Fitting an antibody to a mixed surface on an NTF2 family protein

How does an antibody cover greasy side chains without stranding the polar groups between them? That is the problem posed by this site on a nuclear transport factor 2 family protein from Halalkalibacter oceani, where methionines and aromatic rings lie among glutamines and glutamates. Every structure here is a model, and computation, not experiment, decides whether a mutation helps binding, hurts it or leaves it alone.

The target: MTNDETFIREFDQAFTSGNLTWIAEHVVEDIEWTVIGEPALKGKQALLDGISQMMAQPLEEHQLLRVVANQQWAVVEGTMEMEVEQGIRHAFSVCDLYDLEDGKVKALTTYVVDRGEVK

The starting Fv: VH: EVQLVESGGGLVQPGGSLRLSCAASGFPIEDYDMNWVRQAPGKGLEWVSYITRYLDLEYYADSVKGRFTISRDNAKNSLYLQMNSLRAEDTAVYYCARFRIFGFSKNKDEDPDYWGQGTLVTVSS VL: DIVMTQSPLSLPVTPGEPASISCRSSQSLSFMFGLNLLDWYLQKPGQSPQLLIYLASFRDSGVPDRFSGSGSGTDFTLKISRVEAEDVGVYYCMQRGGTSTFGQGTRLEIK

Numbering runs sequentially along each chain. Antibody residues carry VH or VL, and unprefixed residues are the target's. Each trial mutates the parent, the best design so far.

We begin with T to S at VH position 52 and, in VL, F to L at 31, L to N at 55 and R to N at 96. The design ranks far worse. In the parent, VH T52 hydrogen-bonds to Q45, VL F31 covers G50, Q53 and M54, VL L55 meets A56, and the VL R96 backbone bonds to Q53. The mutant cannot be placed reliably, so the damage is untraceable.

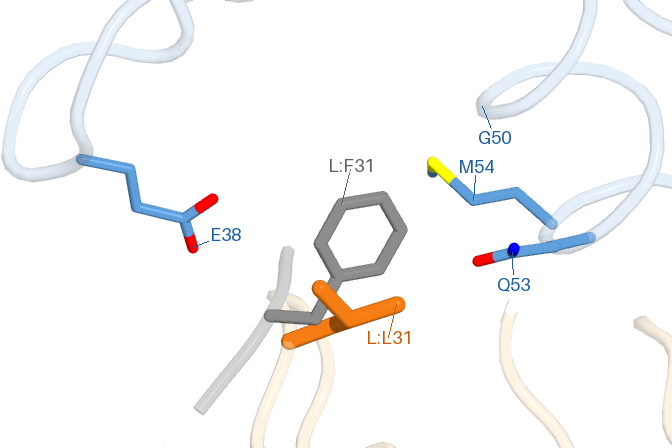
F to L at VL 31 near target Q53 and M54, with the old side chain gray, the new orange and the target blue. Throughout, dashed lines are the polar contacts of just the one model drawn; a bond that most other predictions lack is treated as absent in the text.

Next come S to T at VL 57 and G to Y at VL 97. Predicted affinity rises. Threonine keeps the hydrogen bond to the Q86 backbone and adds contact with E85, plausibly through its extra methyl. The tyrosine only grazes E38, P39 and Q53. Both mutations carry forward.

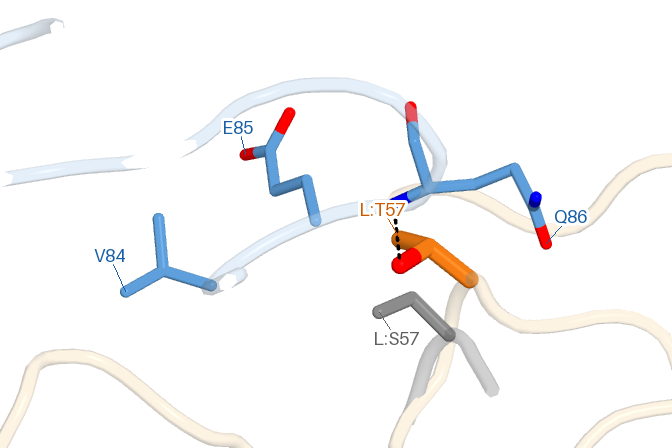
S to T at VL 57 beside target V84, E85 and Q86.

With R to W at VH 53 and F to Y at VL 33, the ranking hardly moves. Tryptophan trades a hydrogen bond to S52 for contact with L20. Tyrosine occupies the same hydrophobic patch as phenylalanine: M54, M80, M82, F92 and V112. The parent stays.

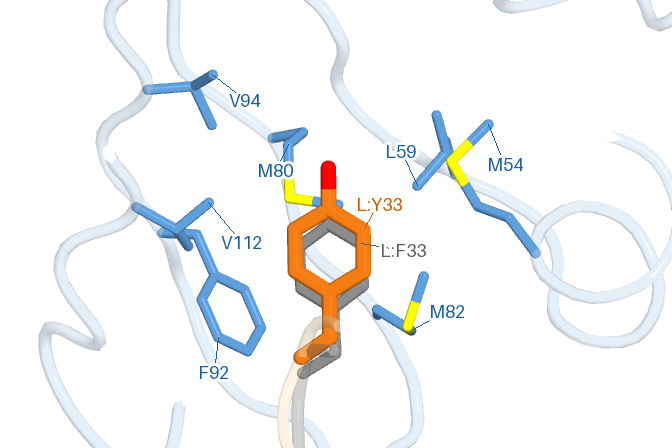
F to Y at VL 33 among target M54, M80, M82 and F92.

Now take F to V at VH 104 with, in VL, F to W at 31, F to Y at 33 and F to N at 58. This scores far below the parent. All the replaced rings touched the target, with VL F58 spanning Q57 and E83 through Q86. No trustworthy pose emerges to show which change matters.

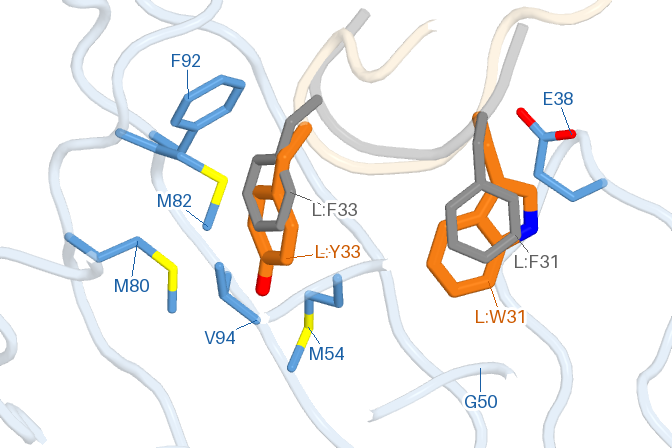
F to Y at VL 33 and F to W at VL 31, with target E38, M54 and M82.

The next trial combines G to L at VH 103, F to I at VH 104, S to L at VL 30 and F to W at VL 31. The modelled interface deteriorates. VH 103 loses its backbone hydrogen bond to M55, and isoleucine retains only S17 and M55 from a broader footprint. Tryptophan shifts toward E38 and L41, while VL 30 remains peripheral.

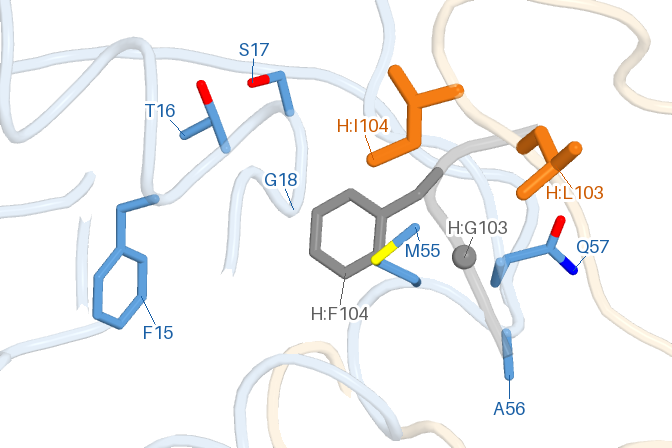
G to L at VH 103 and F to I at VH 104 near target S17 and M55.

Consider F to M at VH 104 with, in VL, F to W at 31, Y to E at 54 and R to K at 59. The set is predicted to stabilize the complex. The larger ring of VL W31 reaches V35, E38 and L41 while keeping Q53, a possible source of the gain. VH M104 and the framework residue VL E54 make no lasting contact, and VL K59 only brushes Q86. Elsewhere, VH K108 gains a hydrogen bond to Q57. This becomes the parent.

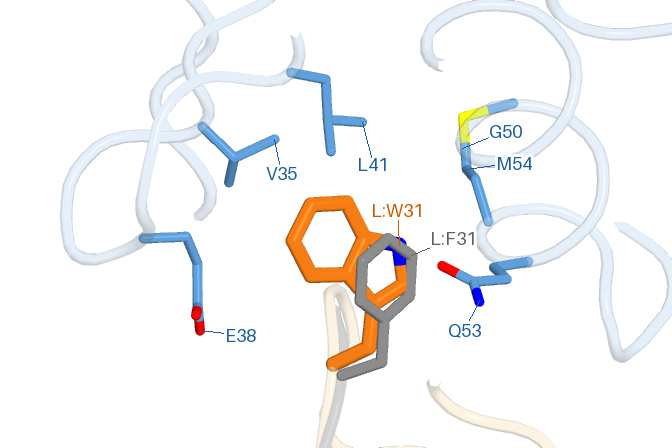
F to W at VL 31 with target V35, E38, L41 and Q53.

We then try R to H at VH 53 and Y to N at VL 97. Predicted affinity falls sharply. Histidine, perhaps too short, loses the hydrogen bond to S52, and VL 97 loses its backbone bond to Q53. Nearby, VH T52 lets go of Q45.

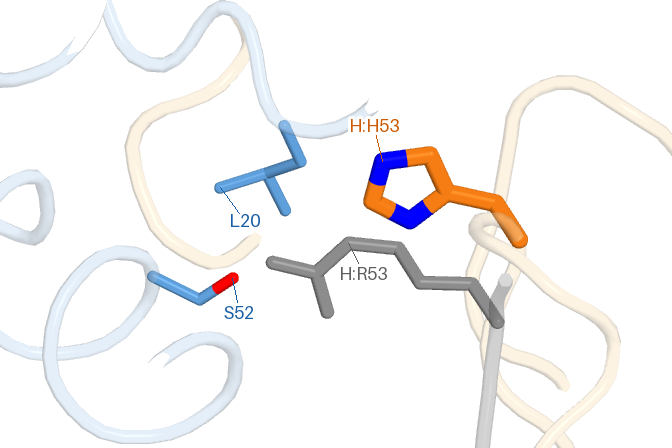
R to H at VH 53 near target L20 and S52.

Pairing F to Y at VL 33 with L to F at VL 37 gives a design that ranks better. Tyrosine keeps most of the hydrophobic patch, phenylalanine extends from Q53 to A56, and VL W31 adds W33, G50 and M54. The broader coverage may explain the gain, though neither mutation is tested alone. Both are kept.

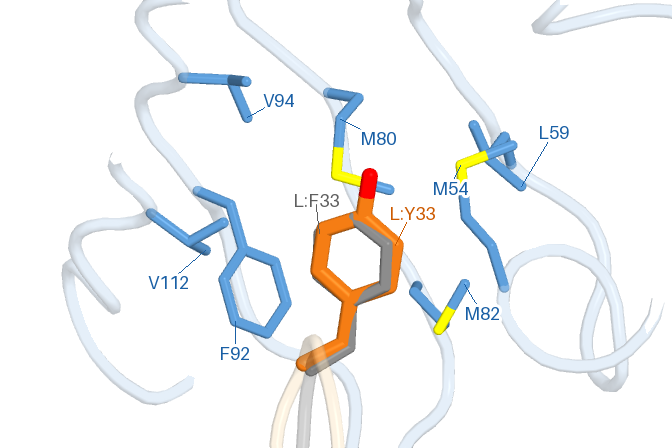
F to Y at VL 33 facing target M54, M80, M82 and F92.

Next are F to V at VH 102, G to M at VH 103, W to T at VL 31 and L to H at VL 55. The modelled interface deteriorates badly. Valine and histidine both reach A56 and Q57, and methionine meets S52. Threonine, however, gives up the tryptophan's whole footprint, the likeliest cost.

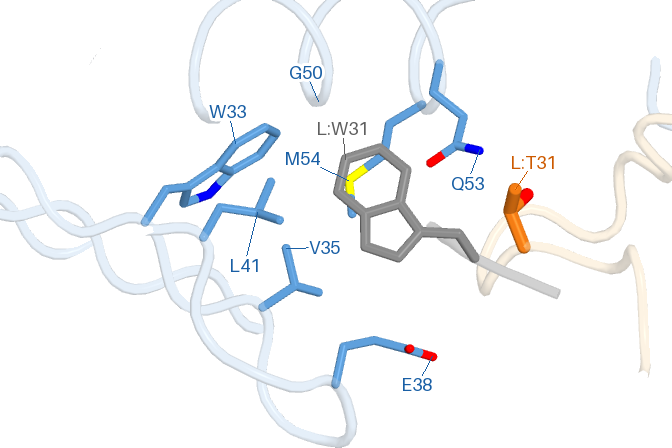
W to T at VL 31 with target W33, V35, E38 and L41.

Another trial takes Y to F at VH 59 and, in VL, Y to H at 33, K to H at 59 and Y to G at 97. It ranks far worse. The smaller, more polar ring at VL 33 loses M54 and M80, and the backbone bonds from VL 96 and 97 to Q53 disappear. VL 59 still bonds to Q86, while VH 59 loses a marginal touch on Q45.

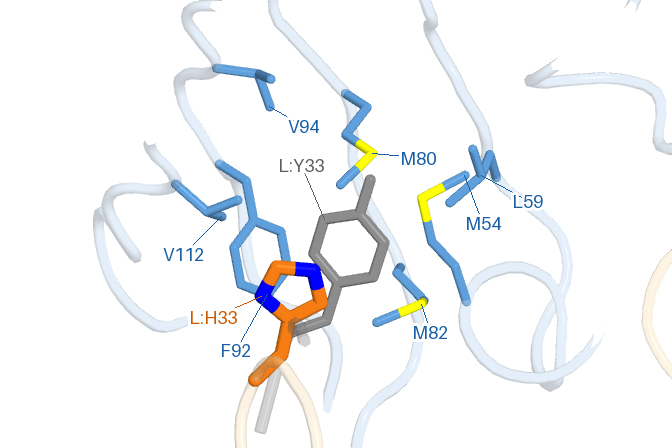
Y to H at VL 33 among target M54, M80, M82 and F92.

Now we make L to T at VH 57, D to A at VH 109, M to I at VL 32 and L to M at VL 35. The design scores above the parent. Threonine adds a hydrogen bond to Q45, which leucine's side chain cannot offer. Flexible methionine trades V84 for M54 and A56, and isoleucine keeps W33 and M54 but sheds V35 and V112. VH 109 stays off the target, though neighbouring VH K108 gains a bond to the A56 backbone. All are retained.

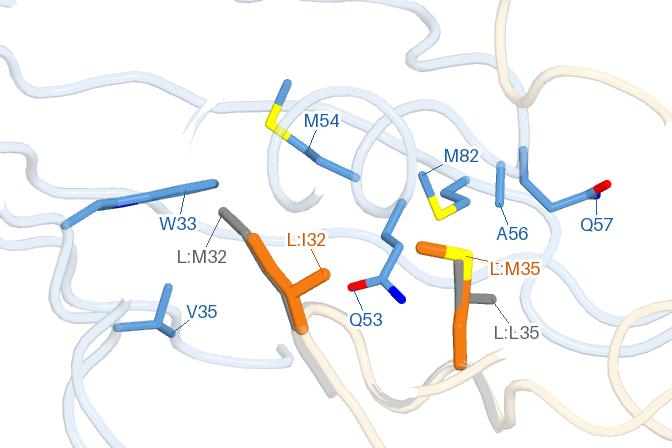
L to M at VL 35 and M to I at VL 32, with target W33, M54 and A56.

The following set is R to H at VH 53, Y to R at VH 59, Y to F at VL 33 and F to N at VL 58. Predicted affinity drops steeply. VH 59 and VL 33 keep their partners, so suspicion falls on the lost bond to S52 and the uncovered stretch from E83 to Q86. VH K108 also loses its hydrogen bonds.

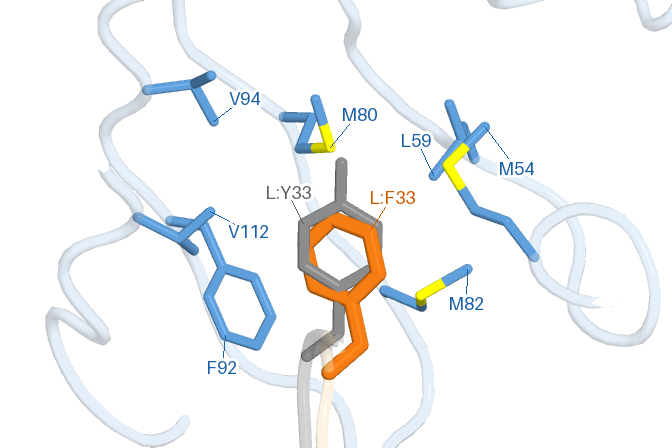
Y to F at VL 33 with target M54, L59, M82 and F92.

Changing F to G at VH 102 and F to N at VL 58 is predicted to destabilize the complex. Glycine abandons S52, Q53 and A56. Asparagine hydrogen-bonds to Q57 but leaves E83 through Q86, and VL T57 and VL K59 lose their bonds to Q86.

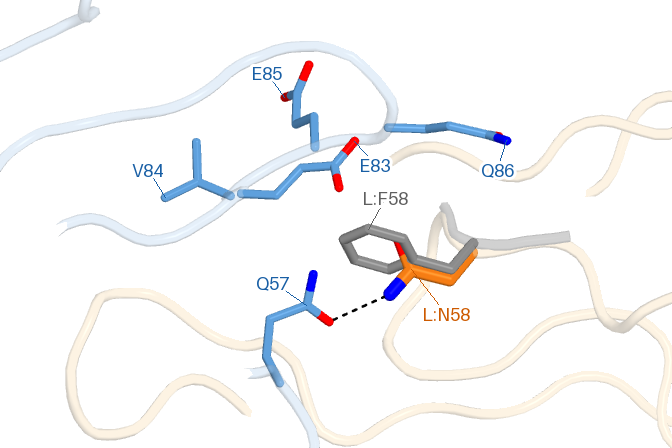
F to N at VL 58 beside target Q57 and E83 through Q86.

F to G at VH 102 returns, with F to K at VL 58. This also ranks worse. Lysine bonds to Q57 and forms a salt bridge with E83, yet the pair of mutations still removes two rings. The new polar contacts apparently cannot repay that, although the shared glycine prevents a verdict on VL 58 alone.

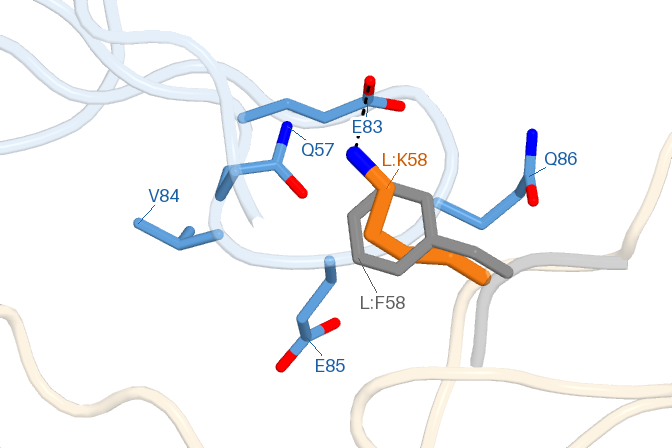
F to K at VL 58 beside target Q57 and E83.

Next is T to Y at VH 52 with, in VL, W to S at 31, Y to W at 33 and M to Y at 35. The design scores far below the parent. VH 52 reaches L48 but forfeits its bond to Q45, and serine vacates the surface around V35 and L41. VL W33 gains the target's W33 while losing L59 and F92. VL Y35 bonds to the Q57 backbone but leaves M54.

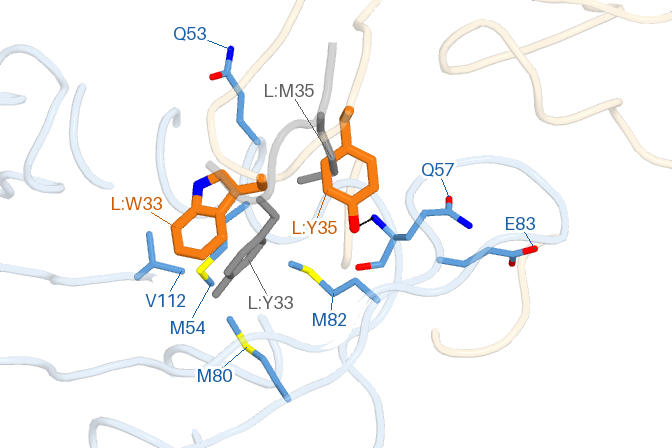
Y to W at VL 33 and M to Y at VL 35, with target M54, Q57 and M82.

We turn to G to M at VH 103, K to F at VH 108, F to Y at VL 37 and T to H at VL 57. Predicted affinity falls. VL Y37 gains a bond to the Q53 backbone, but the mutated sites lose hydrogen bonds to M55, A56, Q57 and Q86. Glycine at VH 103 may be what lets that backbone approach M55.

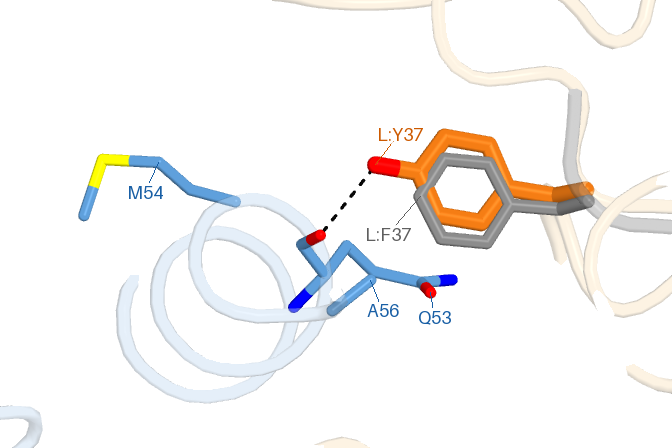
F to Y at VL 37 near target Q53, M54 and A56.

Then come R to K at VH 53, F to L at VH 102, F to H at VL 37 and F to S at VL 58. The modelled interface deteriorates severely. Lysine keeps the charge but not the bond to S52. Leucine retains only A56, histidine only Q53, and serine merely skims Q57 and Q86.

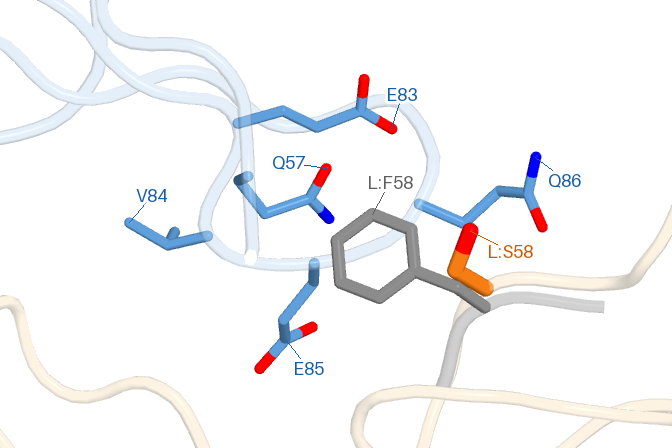
F to S at VL 58 beside target Q57 and E83 through Q86.

The best design overall is therefore the parent made in the eleventh trial, which ranks far better than the start and has a confidently modelled interface.

Its sequence: VH: EVQLVESGGGLVQPGGSLRLSCAASGFPIEDYDMNWVRQAPGKGLEWVSYITRYLDTEYYADSVKGRFTISRDNAKNSLYLQMNSLRAEDTAVYYCARFRIFGMSKNKAEDPDYWGQGTLVTVSS VL: DIVMTQSPLSLPVTPGEPASISCRSSQSLSWIYGMNFLDWYLQKPGQSPQLLIELATFKDSGVPDRFSGSGSGTDFTLKISRVEAEDVGVYYCMQRYGTSTFGQGTRLEIK

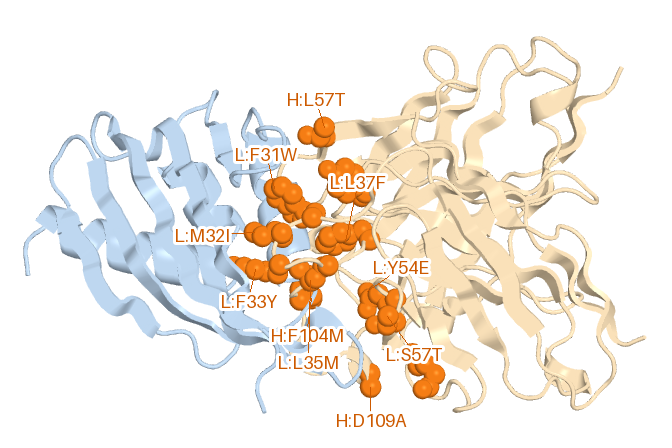
The final complex, with the target pale blue, the binder pale orange and side chains that differ from the start as orange spheres.

What does this target want? Mutations always came in groups, so the lessons are inferences. The predictions favor an aromatic light-chain surface: tryptophan at VL 31 against V35 and L41, tyrosine or phenylalanine at VL 33 against M54, M80, M82 and F92, and phenylalanine at VL 37 and VL 58. Isoleucine at VL 32 and methionine at VL 35 fill in around M54, and phenylalanine at VH 102 covers S52, Q53 and A56.

Around these, the predictions favor well-placed hydrogen bonds: threonines at VH 52 and 57 for Q45, arginine at VH 53 for S52, lysine at VH 108 for A56 and Q57, and threonine at VL 57 for Q86. They also favor keeping the backbone bonds from glycine at VH 103 to M55 and from VL 96 and 97 to Q53. They argue against small or polar replacements for the rings at VL 31, 33 and 58, histidine or lysine at VH 53, and bulk at VH 103.